Engineer: The target is a lipoprotein, possibly just one domain of it. Its sequence: MKRLLLGLLLAASGTAHAGIPLLNATCPGNIEVHADKGGPVYINGKEATLKKFNDNYFEAKGGGVTVSLSINPDGSPDVSYTGKNKANGVCQIKD

The starting binder is a nanobody: QVQLQESGGGLVQTGGSLRLSCKASGRTSDIDIMAWSRQAPGKQREFVASILWAGGRPYYSGSVKGRFTVSRDNAKETVYLQMNDLKPEDSAVYYCAAYDFGDDDDDLEPPEYWGRGTQVTVSS

Where does it sit?

Analyst: Across the target's β-strands, where aromatic Phe53 and Tyr57 lie near charged Lys51, Glu59 and Lys61. All structures and outcomes here come from comparing computed interfaces, and none is measured. Numbering is sequential along each chain. Mutated residues belong to the nanobody, and their contact partners to the target.

Engineer: The first trial changes serine 50 to aspartate, leucine 52 to lysine and phenylalanine 101 to glutamine. Ser50 hydrogen-bonds to Tyr57, Leu52 grazes Glu59 and its neighbours, and Phe101 rests on Thr49, Lys51, Glu59 and Lys61. True or false: binding strengthens.

Analyst: False; predicted binding gets far weaker, with no reliable placement on the target. New charges and a lost ring are both plausible causes.

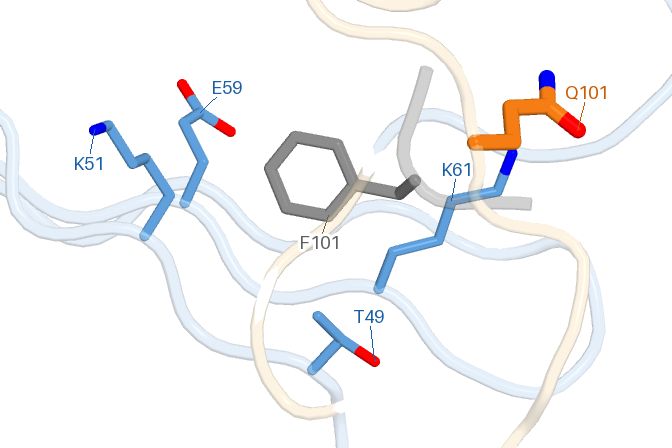
Phenylalanine 101 to glutamine, overlaid on the earlier pose by Thr49, Lys51, Glu59 and Lys61, with the old side chain gray, the new orange and target residues blue. These views use one predicted model apiece and draw its polar contacts as dashes; the text counts only contacts that most of the models share.

Engineer: Ala54 in CDR2 brushes Thr82 and Lys86. Does alanine 54 to serine damage the interface?

Analyst: No, predicted binding holds. Serine keeps those light contacts, and a shifted pose settles binder Leu52 against Thr82. This edge seems to tolerate a small hydroxyl, but the starting design remains the current lead.

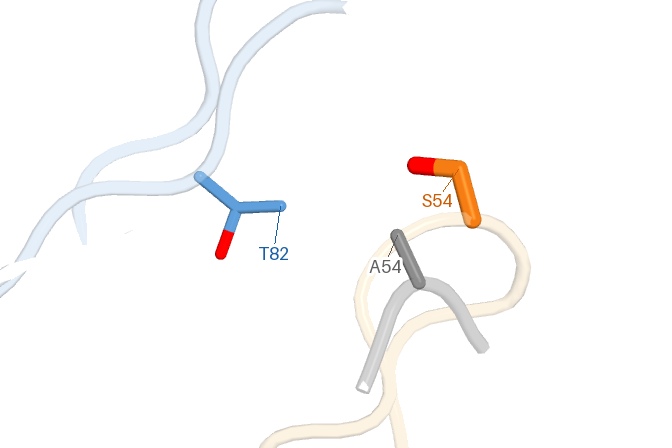
Alanine 54 to serine, beside target Thr82.

Engineer: Take alanine 35 to leucine, alanine 54 to serine and phenylalanine 101 to histidine. Ala35 grazes Phe53, and the others sit as before. Is affinity lost or gained?

Analyst: Predicted affinity falls sharply, and the pose is uncertain. Ser54 is tolerated alone, so I suspect crowding by leucine or the more polar ring at 101.

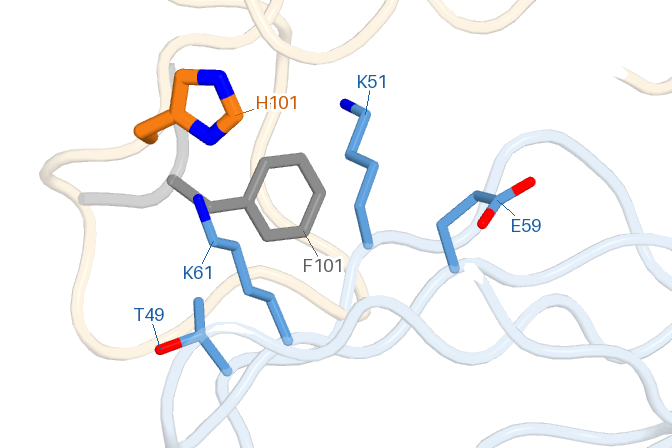
Phenylalanine 101 to histidine, overlaid on the earlier pose by target Thr49, Lys51, Glu59 and Lys61.

Engineer: Evaluate phenylalanine 101 to tyrosine alone, on that patch between Thr49 and Lys61: better, worse or equivalent?

Analyst: A worse binder, by prediction. The pose shifts, and the ring keeps Lys51, Glu59 and Lys61 but trades Thr49 for Thr66. The added hydroxyl may prevent it from seating as before.

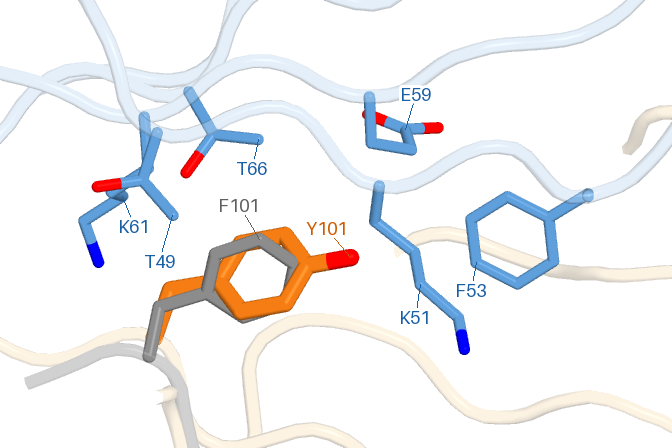
Phenylalanine 101 to tyrosine, among target Thr49, Lys51, Glu59, Lys61 and Thr66.

Engineer: True or false: phenylalanine 101 to serine, removing the ring from that patch, strengthens binding.

Analyst: False; predicted binding gets far weaker, without a dependable pose. Lysine and glutamate have greasy stems beneath their charged tips, which phenylalanine can probably cover and serine cannot.

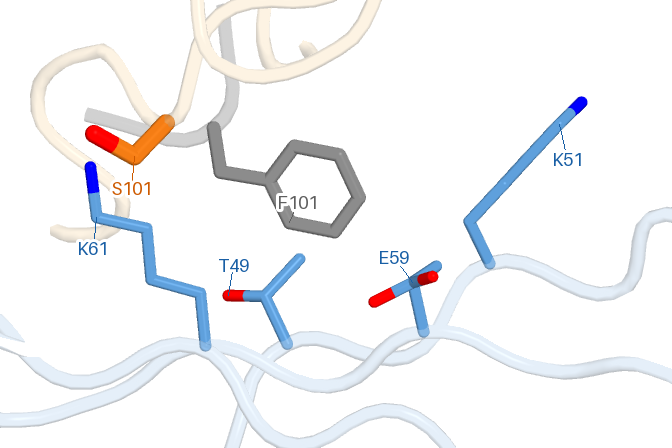
Phenylalanine 101 to serine, overlaid on the earlier pose by target Thr49, Lys51, Glu59 and Lys61.

Engineer: Now leucine 52 to glutamine, tyrosine 59 to tryptophan and glycine 102 to histidine. Leu52 touches lightly, and Gly102 grazes Lys61. Tyr59 lies against Tyr57, Ser68 and Ser70 and hydrogen-bonds to Ser80. Is the interface damaged?

Analyst: Yes, predicted binding suffers badly, and no clear pose emerges. Tryptophan lacks tyrosine's hydroxyl and histidine may crowd Lys61, but neither is isolated.

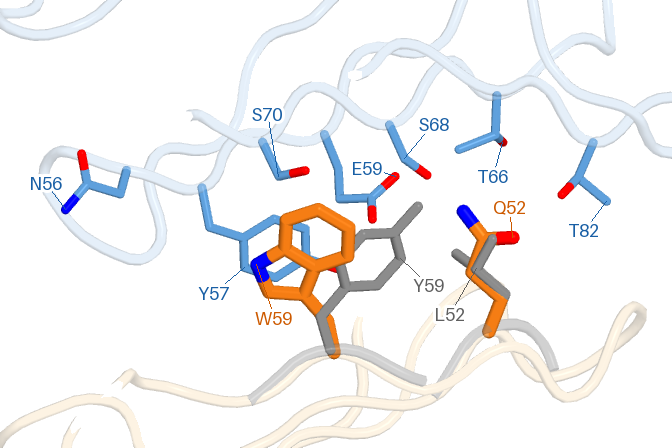
Tyrosine 59 to tryptophan and leucine 52 to glutamine, overlaid on the earlier pose by target Tyr57, Glu59, Ser68 and Ser70.

Engineer: Consider serine 29 to phenylalanine, leucine 52 to proline and aspartate 107 to arginine. Ser29 and Asp107 have no lasting contacts, while Leu52 skims Glu59, Thr66, Ser68 and Thr82. Loss or gain?

Analyst: It gains predicted affinity and becomes the current lead, carrying all three mutations forward. Pro52 only brushes Thr82, and the others find no steady partner. As the pose shifts, binder Arg57 forms a salt bridge with Asp78, binder Ile33 leaves Phe53, and binder Tyr59 loses Ser68 and Ser80. Proline may reshape CDR2, but no mutation can take sole credit.

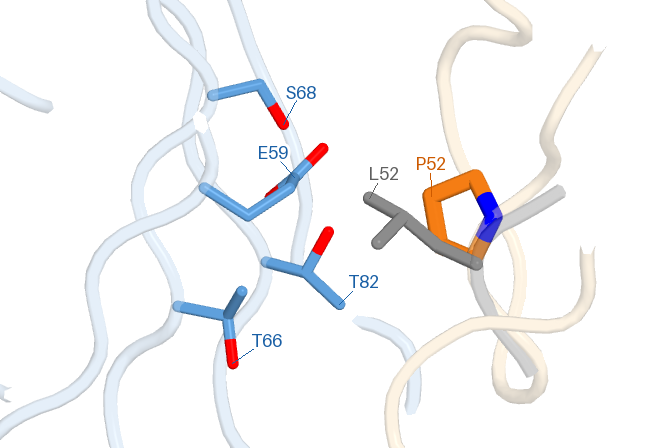
Leucine 52 to proline, near target Glu59, Thr66, Ser68 and Thr82.

Engineer: Evaluate aspartate 32 to tryptophan, isoleucine 33 to arginine and glutamate 112 to tyrosine. Asp32 pairs with Lys61, Ile33 leans on Glu59, and Glu112 pairs with Lys51.

Analyst: A far worse predicted binder, with no settled pose. Removing the acids while adding a positive charge probably suits this lysine-rich surface poorly.

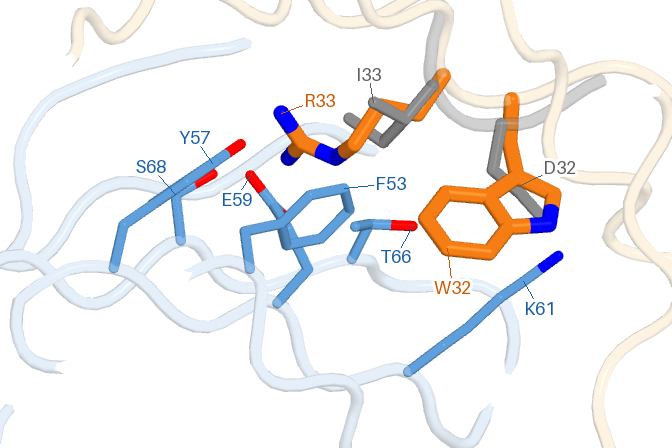
Aspartate 32 to tryptophan and isoleucine 33 to arginine, overlaid on the earlier pose by target Phe53, Glu59 and Lys61.

Engineer: Ala54 borders Thr82 and Lys86, Gly56 grazes Asn88, and Tyr99 lies on Lys51 and Phe53. True or false: alanine 54 to glutamate, glycine 56 to threonine and tyrosine 99 to tryptophan together strengthen binding.

Analyst: False; predicted binding gets far weaker, and placement is unreliable. Each adds bulk, so any could disturb the fit.

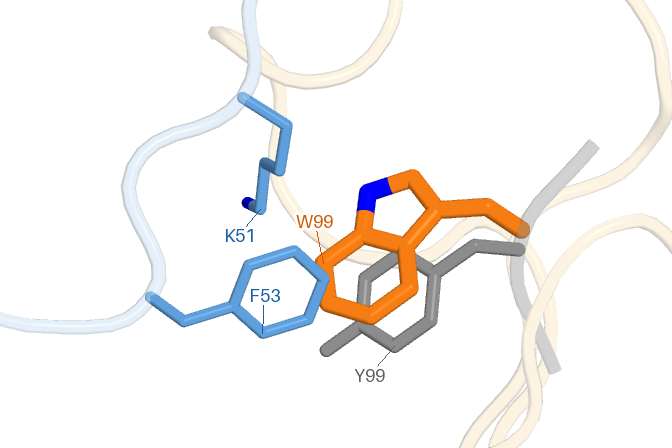
Tyrosine 99 to tryptophan, overlaid on the earlier pose by target Lys51 and Phe53.

Engineer: Does tyrosine 99 to alanine alone, over Lys51 and Phe53, damage the interface?

Analyst: Yes, predicted binding suffers heavily, leaving no trustworthy pose. A methyl group presumably cannot span the lysine stem and the neighbouring aromatic ring.

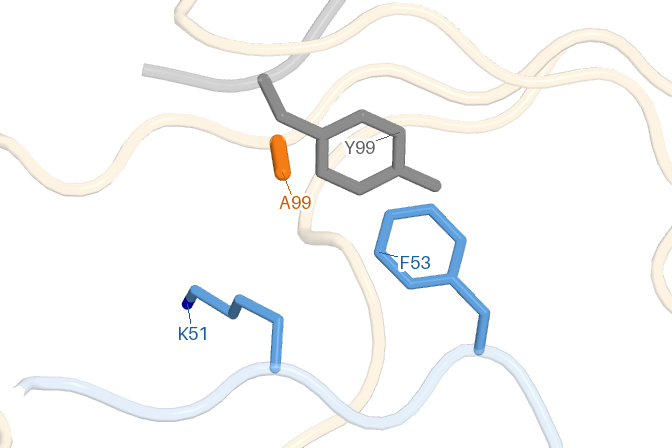
Tyrosine 99 to alanine, beside target Lys51 and Phe53.

Engineer: Next come serine 50 to aspartate, glycine 55 to glutamate and glycine 102 to leucine. Ser50 bonds to Tyr57, Gly55 skims Thr82 and Asn88, and Gly102 skims Lys61. Does affinity fall or rise?

Analyst: It falls steeply in the prediction, with the pose unresolved. A charge against Tyr57 may be costly, as may losing flexible glycines.

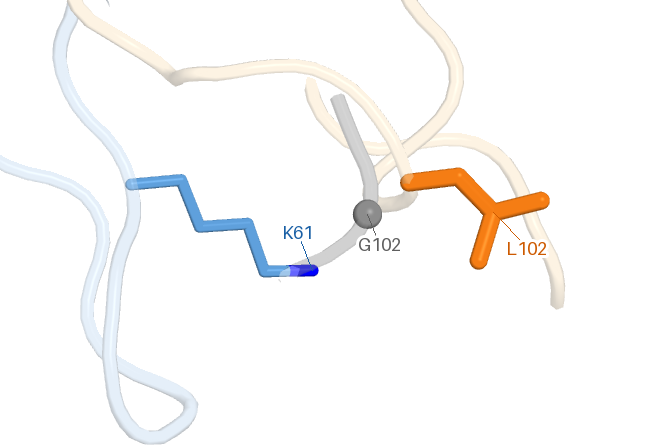
Glycine 102 to leucine, overlaid on the earlier pose by target Lys61.

Engineer: Evaluate glycine 56 to serine, where the glycine only brushes Asn88.

Analyst: A far worse binder, as modelled. Serine has no steady partner, the pose shifts, and binder Asp103 loses its hydrogen bond to Gly64's backbone. CDR2 may need a bend that glycine adopts most easily.

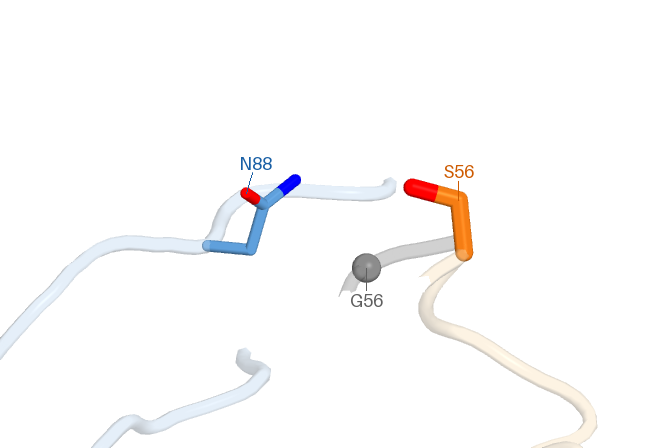
Glycine 56 to serine, near target Asn88.

Engineer: Asp32, Arg57 and Glu112 form salt bridges with Lys61, Asp78 and Lys51, respectively. True or false: aspartate 32 to histidine, arginine 57 to lysine and glutamate 112 to tryptophan together strengthen binding.

Analyst: False; predicted binding gets far weaker, with no convincing pose. Lysine preserves the charge at 57, so the lost acids are likelier, though unproven, causes.

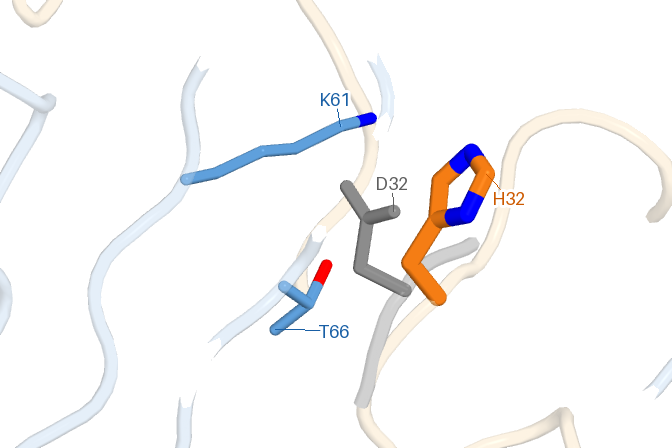
Aspartate 32 to histidine, overlaid on the earlier pose by target Lys61 and Thr66.

Engineer: Does glycine 56 to tyrosine, at that light contact with Asn88, damage the interface?

Analyst: Yes, predicted binding suffers greatly. The ring merely grazes Lys86. Small and large replacements both cost, which suggests glycine matters for loop shape.

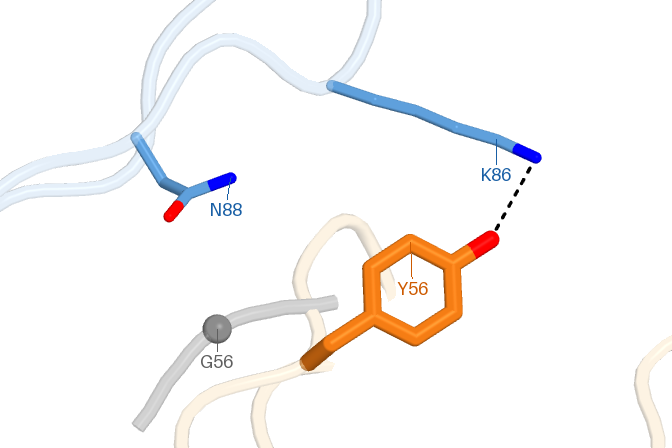
Glycine 56 to tyrosine, near target Lys86 and Asn88.

Engineer: Take isoleucine 33 to asparagine, tyrosine 59 to leucine and glycine 102 to tyrosine. Ile33 contacts Glu59, and Gly102 borders Lys61. Tyr59 now bonds to Asn56's backbone and rests on Tyr57 and Ser70. Loss or gain?

Analyst: A large predicted loss, without a reliable pose. Leucine offers neither ring nor hydroxyl, though the other mutations may contribute.

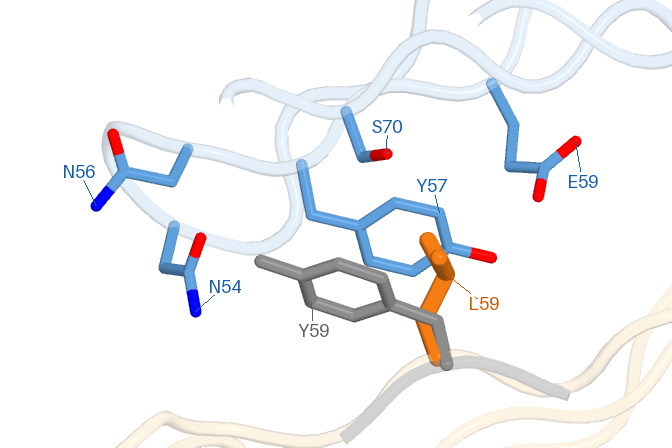
Tyrosine 59 to leucine, overlaid on the earlier pose by target Asn56, Tyr57 and Ser70.

Engineer: Evaluate tyrosine 99 to histidine, again over Lys51 and Phe53.

Analyst: A far worse predicted binder, whose placement is uncertain. Together with alanine, this suggests the spot needs tyrosine's broad face, which a smaller, more polar ring cannot supply.

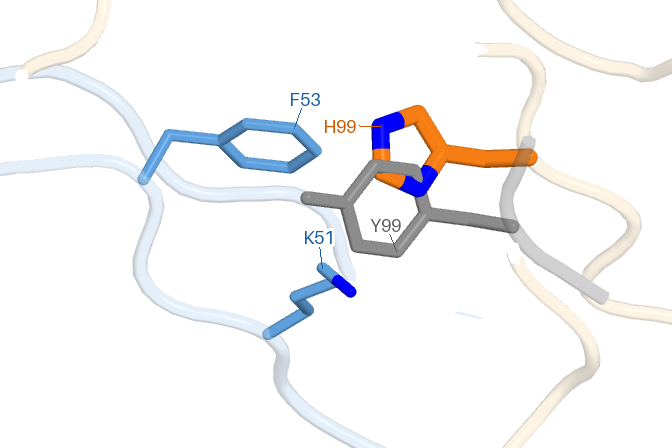
Tyrosine 99 to histidine, beside target Lys51 and Phe53.

Engineer: Asp105 in CDR3 has no lasting target contact. True or false: aspartate 105 to proline strengthens binding.

Analyst: False; predicted binding gets weaker, although proline now rests on Glu47. Restricting the backbone or removing the charge may outweigh that contact.

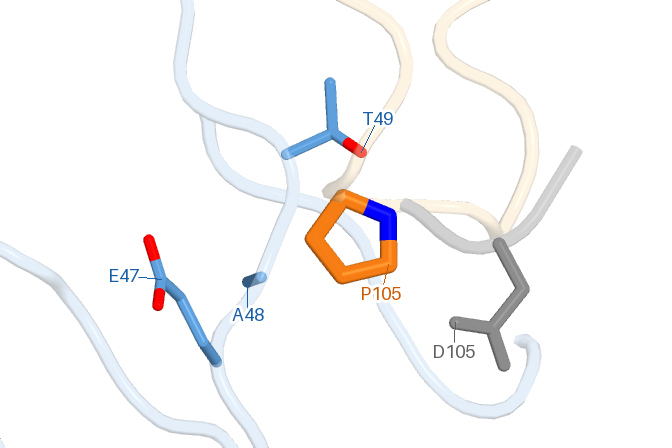
Aspartate 105 to proline, with the old binder overlaid on the new pose by target Glu47, Ala48 and Thr49.

Engineer: Asp104 also lacks a steady partner. Does aspartate 104 to threonine damage the interface?

Analyst: Yes, predicted binding suffers severely. Threonine skims Thr49 and Lys61, while binder Asp103 loses its bond to Gly64's backbone. The aspartate may help organize the loop.

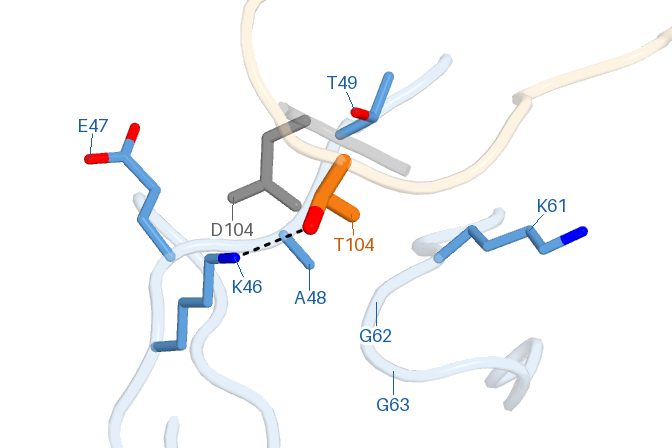
Aspartate 104 to threonine, near target Thr49, Lys61 and Gly63.

Engineer: Pro111 in CDR3 makes no consistent contact either. Does proline 111 to serine lose or gain affinity?

Analyst: It gains greatly in predicted affinity and becomes the current lead. Serine has no steady partner, but the pose shifts. Binder Tyr59 regains Ser68 and its bond to Ser80, binder Phe101's backbone bonds to Thr49, and binder Asp103 releases Gly64. Removing proline's constraint may let CDR3 settle better.

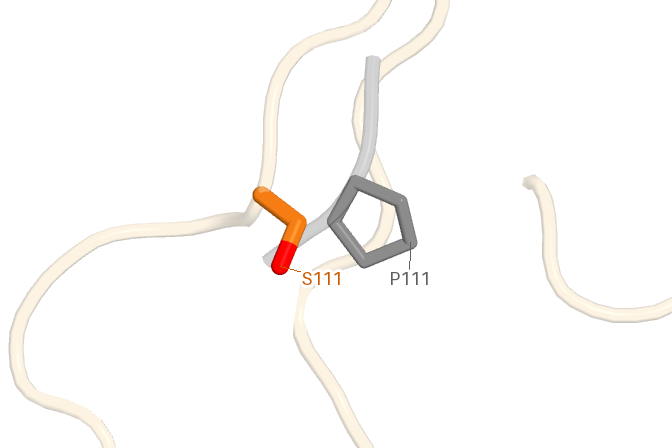
Proline 111 to serine, with no target residue near enough to draw.

Engineer: Which design is best overall?

Analyst: That one, carrying Phe29, Pro52, Arg107 and Ser111. Its modelled interface is confident, and its predicted binding is far better than the start's. Its sequence: QVQLQESGGGLVQTGGSLRLSCKASGRTFDIDIMAWSRQAPGKQREFVASIPWAGGRPYYSGSVKGRFTVSRDNAKETVYLQMNDLKPEDSAVYYCAAYDFGDDDDRLEPSEYWGRGTQVTVSS

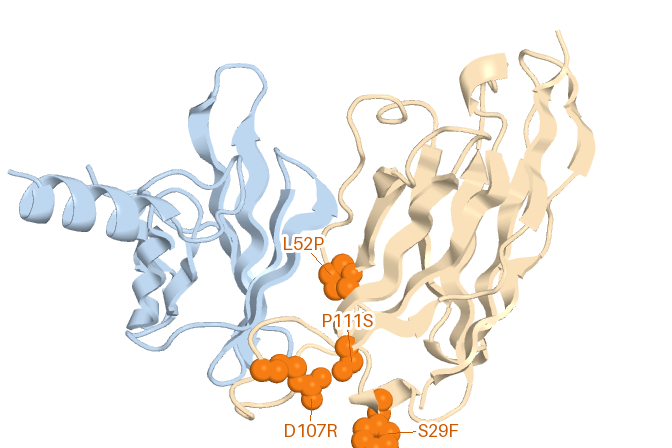
The final complex, with the target pale blue, the binder pale orange and side chains that differ from the start as orange spheres.

Engineer: What does this target want from a binder?

Analyst: The predictions favor aromatic cover over its strands, most clearly binder Phe101 across Thr49, Lys51, Glu59 and Lys61, and binder Tyr99 on Lys51 and Phe53. Binder Phe47, Ser50 and Tyr59 surround target Tyr57, and acidic Asp32, Glu112 and Asp106 meet target Lys61, Lys51 and Lys46. Those roles rest on modelled contacts or combined mutations, so they are less certain.

CDR3 also supplies backbone hydrogen bonds, including binder Arg107 to Thr49 and binder Leu108 to Leu50, and the predictions favor serine over proline at 111. They argue against smaller or more polar side chains at 99 and 101, and against replacing binder Gly56, Asp104 or Asp105 simply because they make little contact.